User: The target is the Activator of Hsp90 ATPase homologue 1/2-like C-terminal domain-containing protein from Legionella.

Target sequence: MSTISHDRIINASCATVFKALTTAQGLRSWFTRQIQGSGQLGTDWILSFEDHPSFDWKIVSIDNEKSVIWKCIEGPGHSQGTEARFQLKASSNSQCTLTISHQGWNKDDPKFARCVDIWRTLMQHLQVYCETGIASPVYH

Starting minibinder: MIEVSPFLRRDLERQAEIYRRRAAEAGADPDDPAVSDAFIEVAARIWKESDPPSTAGHTYEDLVELFRYYVSQ

Modelled complex:
Amino acid sequence: MSTISHDRIINASCATVFKALTTAQGLRSWFTRQIQGSGQLGTDWILSFEDHPSFDWKIVSIDNEKSVIWKCIEGPGHSQGTEARFQLKASSNSQCTLTISHQGWNKDDPKFARCVDIWRTLMQHLQVYCETGIASPVYH
Amino acid sequence: MIEVSPFLRRDLERQAEIYRRRAAEAGADPDDPAVSDAFIEVAARIWKESDPPSTAGHTYEDLVELFRYYVSQ
Repeated sequence: MSTISHDRIINASCATVFKALTTAQGLRSWFTRQIQGSGQLGTDWILSFEDHPSFDWKIVSIDNEKSVIWKCIEGPGHSQGTEARFQLKASSNSQCTLTISHQGWNKDDPKFARCVDIWRTLMQHLQVYCETGIASPVYH
Repeated sequence: MIEVSPFLRRDLERQAEIYRRRAAEAGADPDDPAVSDAFIEVAARIWKESDPPSTAGHTYEDLVELFRYYVSQ
């Protein structure tokens, strides 16, 4: 099993980063415009895209301002059953280190390398949103 | 009869909505087979290549038939 991992130091509070990861307004601001879901533990985020199959992510763990875990219910290739784990560590009240780990990939999955690049791009847009408030979702 | 899970149906319905919007924006006739076939072939290829679990057991031709059904609604 393979893991996609990225670290980012974000010049915003962990509260700001957490809100961006856990609200529909947040996800629409950095991920995709087409989000359905409430953000509550045990419910699903449905992420839709213009020209690609939707993801279904179940929210399986929330630790306020510390971590969020999504489990993939539906997605491309062998992504079903993988977990996206977001860990937040405050450096100060205005700086948060975010670690994303997308765990459980089959490394032979032809989509793995593309997902590595996609997560890198997603984290760049998340950082810009958290630091500036300017929404620039990667997908429409 | 092609079996369609609720998750795949939702994507099919959404792609049909996108098709109608794009046809309108381009001033194209959504009932023209040349217009719809181009969209259908690309969409079916994308879903087949993405290979999500909801399409397990569906051939490319199954997906073409499904997209055709939903865009013609």

Reply: All structures and binding effects here are predicted from modelled interfaces, not measured.

User: Binder R14 lies against target Q34 and S48, while binder S50 meets target P53 and hydrogen-bonds to G77, backbone to backbone. What happens to binding with R14L and S50I?

Reply: It probably stays level, so neither swap is kept. The binder docks differently, with L14 grazing target R28 and A135 and I50 against target S136, which says little about the original site.

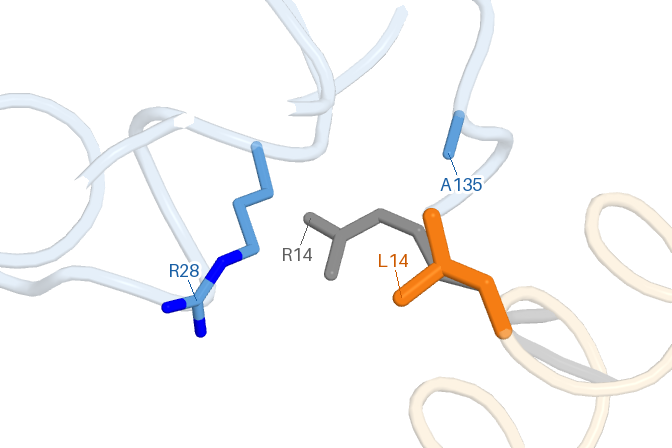
R14L near target R28 and A135, with the old binder laid onto the new pose (old side chain gray, new orange, target residues blue). The close-ups each come from a single predicted structure, whose polar contacts are dashed; the description keeps to bonds found in a majority of the models.

User: Binder I18 rests against target E50. How does I18T alter recognition?

Reply: Predicted recognition improves, and this design becomes the parent sequence. T18 still touches target E50, and binder D11 sits closer against target S54. A smaller, polar residue may suit the charged neighbour, though the contacts explain little.

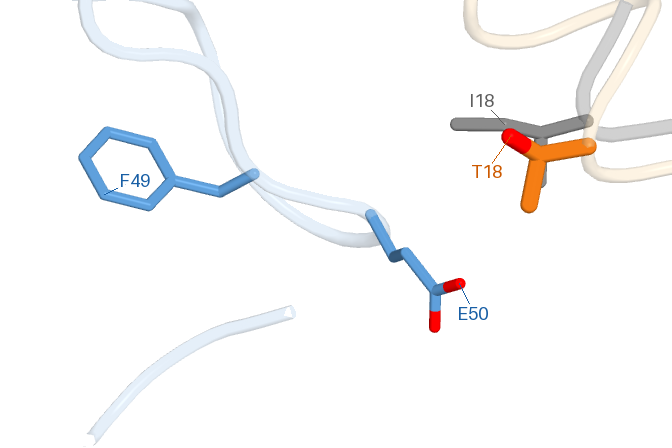
I18T beside target F49 and E50.

User: Binder F7 covers target I46, S54, D56 and E74, and binder W47 touches target H52 and P53. Do F7R and W47F weaken or strengthen binding?

Reply: They weaken it sharply in the prediction and are dropped. R7 forms salt bridges with target D56 and E74, and F47 retains both contacts. Exposed charge pairs may poorly replace a hydrophobic cover, though neither swap is isolated.

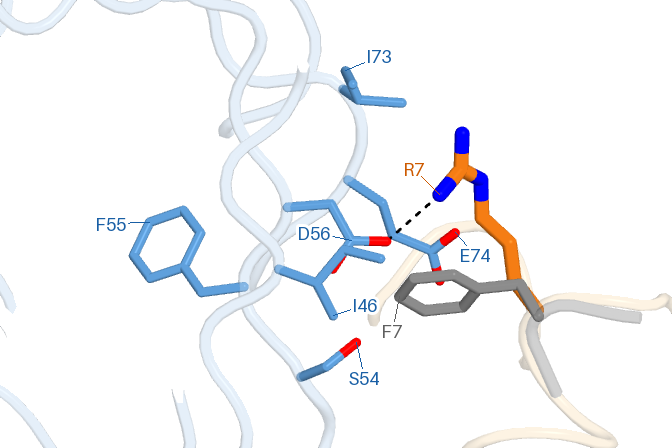
F7R with target I46, S54, D56 and E74.

User: Binder D11 hydrogen-bonds to the side chain and backbone of target S54, and binder D51 skims target G77 and H78. What happens to binding in the D11S, D51I variant?

Reply: It likely falls a long way, and the parent sequence stays. No reliable docking emerges. Serine may be too short to hold target S54, but D51I could also be responsible.

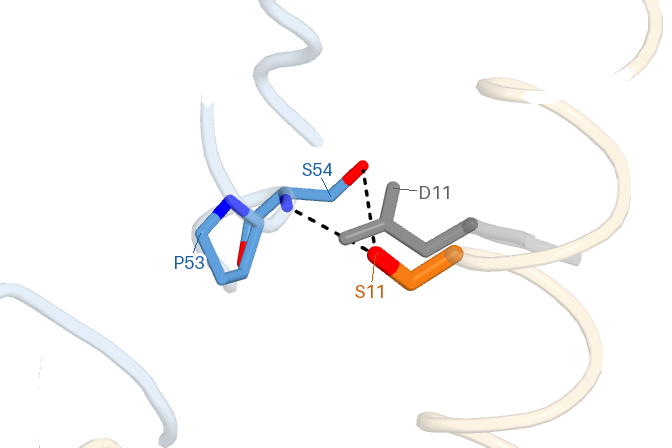
D11S near target P53 and S54.

User: Binder F7 covers target I46, S54, D56 and E74, and binder P52 touches target P53. How would F7I and P52R change engagement?

Reply: Predicted engagement is about unchanged, so neither is kept. I7 touches only target E74. R52 forms a salt bridge with that residue and hydrogen-bonds to the target S54 backbone, perhaps offsetting the smaller cover.

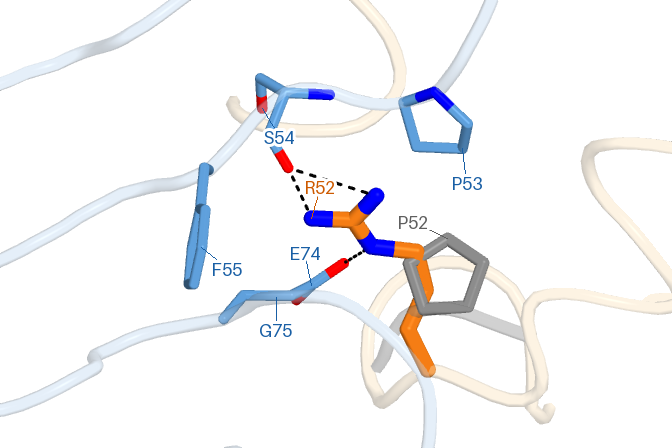
P52R with target P53, S54, E74 and G75.

User: Binder D11 hydrogen-bonds to target S54, and binder E49 only brushes target K111. Rate D11N with E49D as positive, negative or null for affinity.

Reply: Positive, most likely, and both enter the parent sequence. N11 preserves the hydrogen bonds and adds contact with target P53. D49 gains a salt bridge and a backbone hydrogen bond with target K111, while binder R10 pairs with target D56. Shedding a negative charge near this acidic surface may help, as may the new bridges.

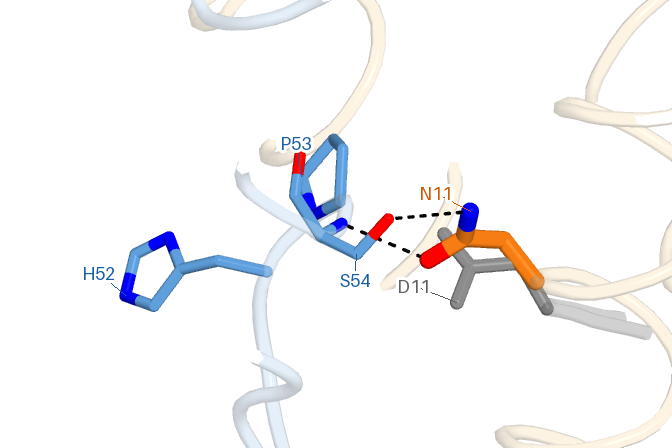
D11N beside target H52, P53 and S54.

User: Binder A43 has no lasting target contact, and binder W47 now rests on target P53. What happens to binding with A43I and W47F?

Reply: It probably improves, and both are carried forward. I43 reaches target D51, F47 touches target H52 and P53, and binder Q15 gains hydrogen bonds to that loop's backbone. The pair may fit the loop more snugly. W47F's presence here also points to F7R as the earlier liability.

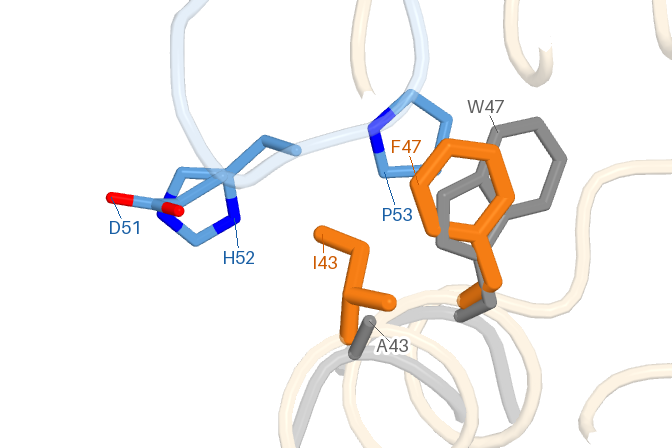
W47F and A43I with target D51, H52 and P53.

User: Binder F7 lies over target S54, D56 and E74, and binder F39 grazes target D51. How do F7H and F39Y alter recognition?

Reply: Predicted recognition worsens greatly, so both are discarded. H7 hydrogen-bonds to target D56 but loses the broad contact, while Y39 still only grazes target D51. Polarity at binder position 7 is the likelier cause.

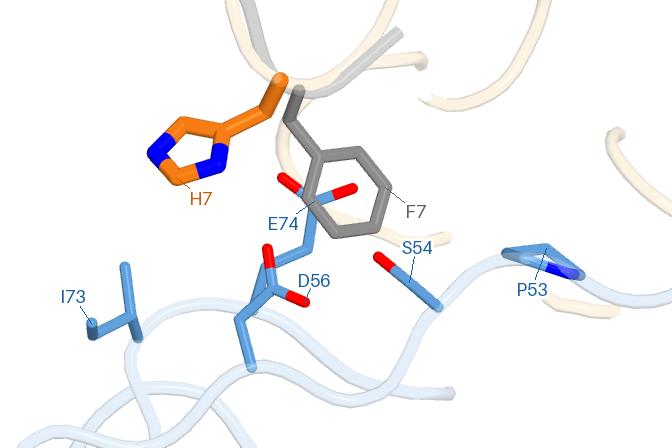
F7H among target S54, D56 and E74.

User: Binder F7 has those same contacts, and binder K48 has no steady partner on the target. Do F7R and K48L weaken or strengthen binding?

Reply: They are expected to weaken it severely and are not kept. R7 hydrogen-bonds to target S54 and forms a salt bridge with E74, while L48 makes no lasting contact. Despite its acidic residues, this patch seems to prefer a hydrophobic partner.

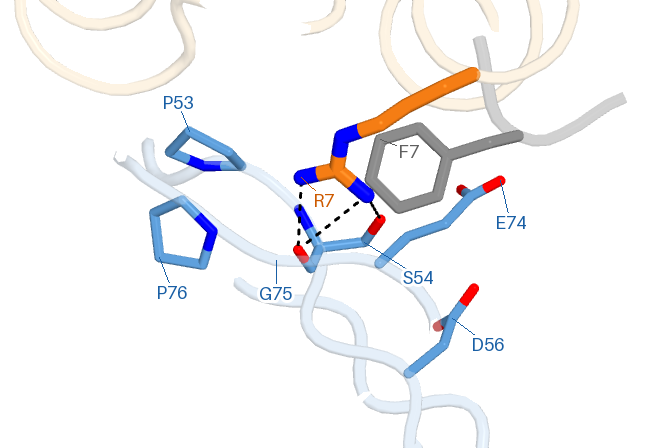
F7R near target S54, E74 and G75.

User: Binder R14 hydrogen-bonds to target Q36, and binder R22 forms salt bridges with target E50 and D51. What happens to binding in the R14F, R22Y variant?

Reply: It likely drops steeply, leaving the parent sequence in place. F14 spreads over target Q34, S48, F49 and E50, and Y22 hydrogen-bonds to target E50 and D51. Neutral rings probably cannot replace positive charge beside this acidic loop.

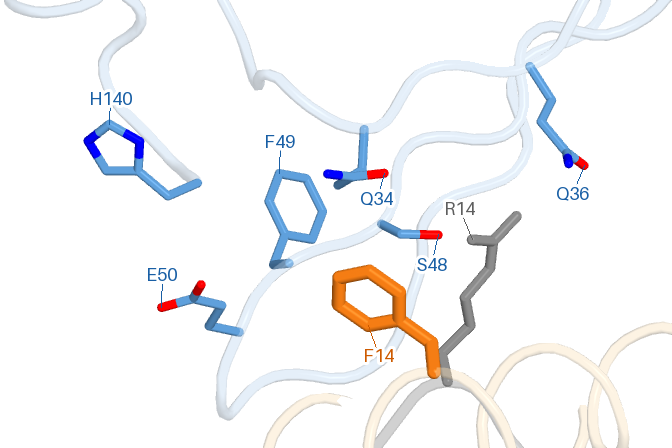
R14F with target Q34, S48, F49 and E50.

User: Binder N11 touches target P53 and hydrogen-bonds to target S54, while the binder's own S54 hydrogen-bonds to target E74. How would N11H and S54N change engagement?

Reply: Predicted engagement is far weaker, and both are dropped. The binder finds no dependable placement. Either larger side chain might disrupt closely spaced hydrogen bonds.

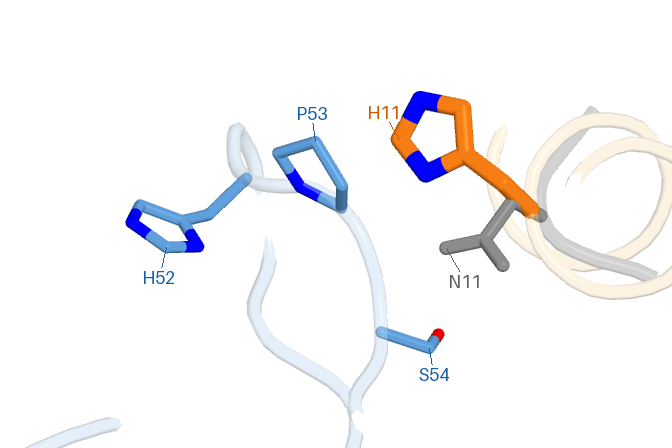
N11H near target H52, P53 and S54.

User: Binder L8 has no steady target contact, and binder S54 holds target E74 through both backbone and side chain. Rate L8F with S54D for affinity.

Reply: Strongly negative, most likely, so neither stays. F8 gains no contact, and binder D54 puts a negative charge beside target E74. Repulsion replacing hydrogen bonds is the plausible cause.

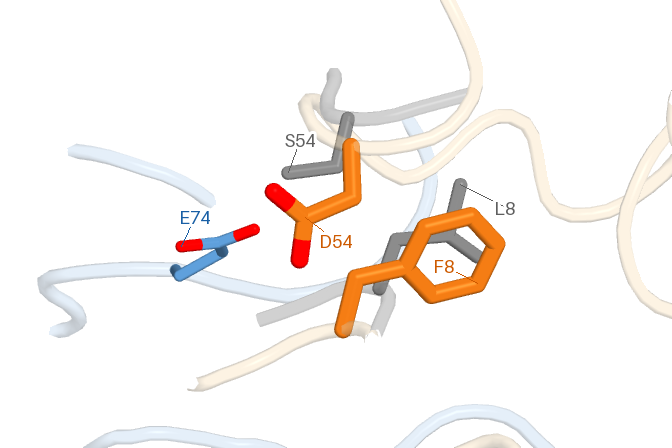
S54D and L8F, with target E74 shown.

User: Binder R14 hydrogen-bonds to target Q36, and binder F47 lies against target H52 and P53. What happens to binding with R14L and F47Y?

Reply: It probably deteriorates, and the parent sequence stands. L14 touches target Q34 and S48, and Y47 adds a hydrogen bond to the target H52 backbone. Binder R10 loses target I46 and D56. Losing R14's polar contact may matter in this pose, but the hydroxyl could also cost something.

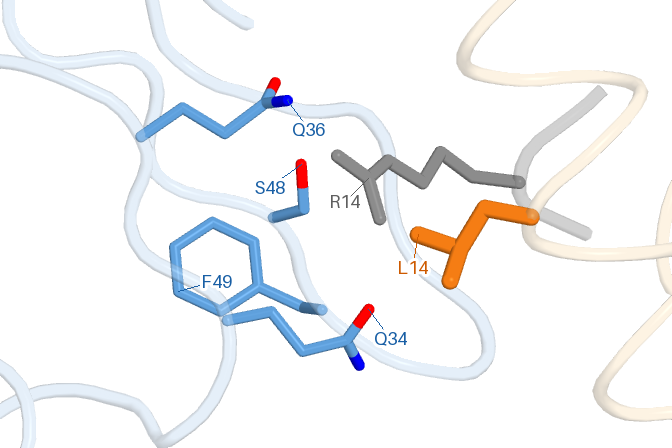
R14L beside target Q34, Q36 and S48.

User: Binder R22 pairs with target E50 and D51, and binder F47 meets target H52 and P53. How do R22Q and F47L alter recognition?

Reply: Predicted recognition is much worse, so both are left behind. The modelled complex has no trustworthy arrangement. Removing the charge, the aromatic ring or both may loosen the grip on this loop.

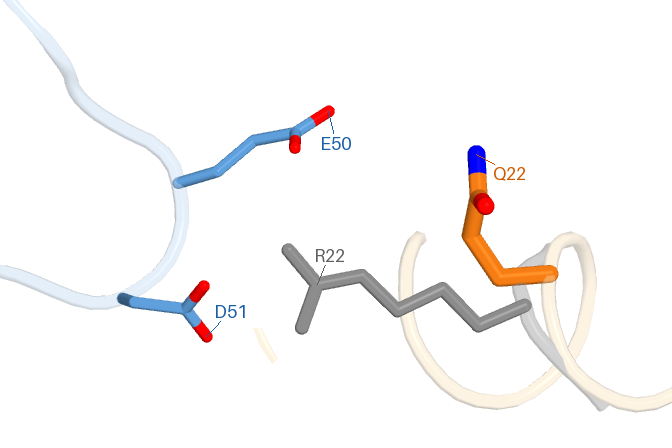
R22Q near target E50 and D51, with the variant laid onto the earlier design's pose.

User: Binder F39 grazes target D51, while binder S50 touches target P53 and shares a backbone hydrogen bond with G77. Do F39W and S50A weaken or strengthen binding?

Reply: They are predicted to strengthen it, and both join the parent sequence. W39 hydrogen-bonds to target D51, presumably through its ring NH. A50 keeps its contacts and adds target H52, while binder R14 hydrogen-bonds to target Q34 and S48. Either swap could supply the gain.

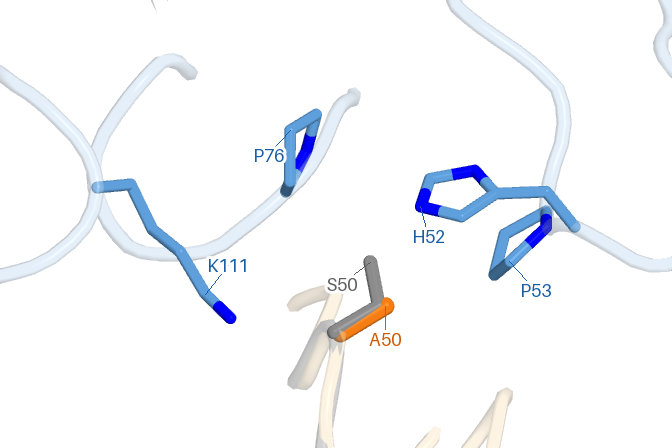
S50A with target H52, P53 and P76.

User: Binder A50 nestles against target H52 and P53, with that backbone bond to G77. What happens to binding in the A50Y variant?

Reply: It likely goes far down, so alanine stays. Y50 adds contact with target G75 and P76 and hydrogen bonds to the target P53 and S54 backbone. However, binder Q15, W39 and I46 all lose contacts with target D51, suggesting that the bulky ring pushes the surrounding interface out of place.

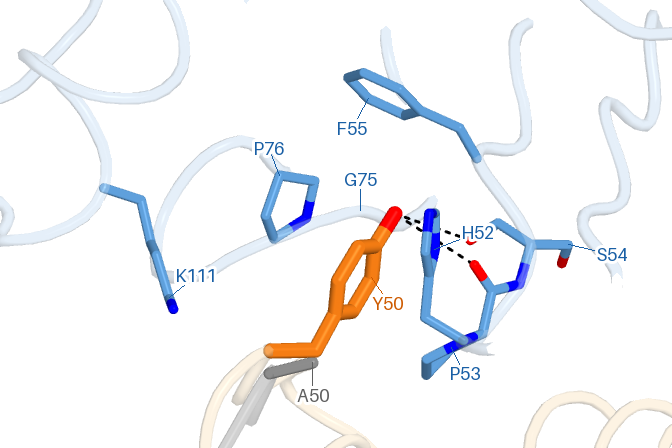
A50Y among target H52, P53, S54, G75 and P76.

User: Which design is best overall?

Reply: The one carrying D11N, I18T, F39W, A43I, W47F, E49D and S50A. Its predicted binding is far better than the start's, with a confidently modelled interface.

Final sequence: MIEVSPFLRRNLERQAETYRRRAAEAGADPDDPAVSDAWIEVIARIFKDADPPSTAGHTYEDLVELFRYYVSQ

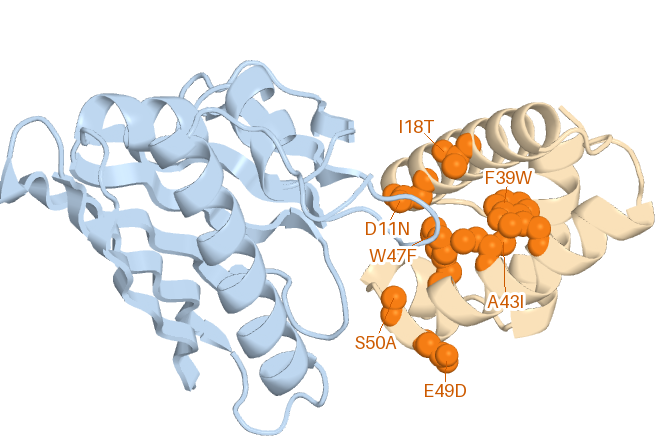
The final complex, with the target pale blue, the binder pale orange and side chains that differ from the start as orange spheres.

User: What does this target want from a binder?

Reply: The predictions favor a close grip on the target's F49 to S54 loop and on E74, though paired swaps leave most individual contributions uncertain.

On the binder's first helix, they favor hydrophobic F7 over target S54, D56 and E74, with N11 hydrogen-bonding to target S54, Q15 holding the loop's backbone and small T18 beside target E50. Binder arginines supply polar contacts: R10 to target D56, R14 to Q34 and S48, and R21 and R22 to the acidic loop.

On the second helix, they favor W39, I43, I46 and F47 around target D51, H52 and P53, with D49 by target K111 and a small residue at 50. In the following loop, binder S54 suits target E74.

They disfavor polar or charged residues at binder position 7, loss of the charge at 22, a bulky ring at 50, and larger or acidic residues at 54. Extra contacts seem to help only when the existing fit survives.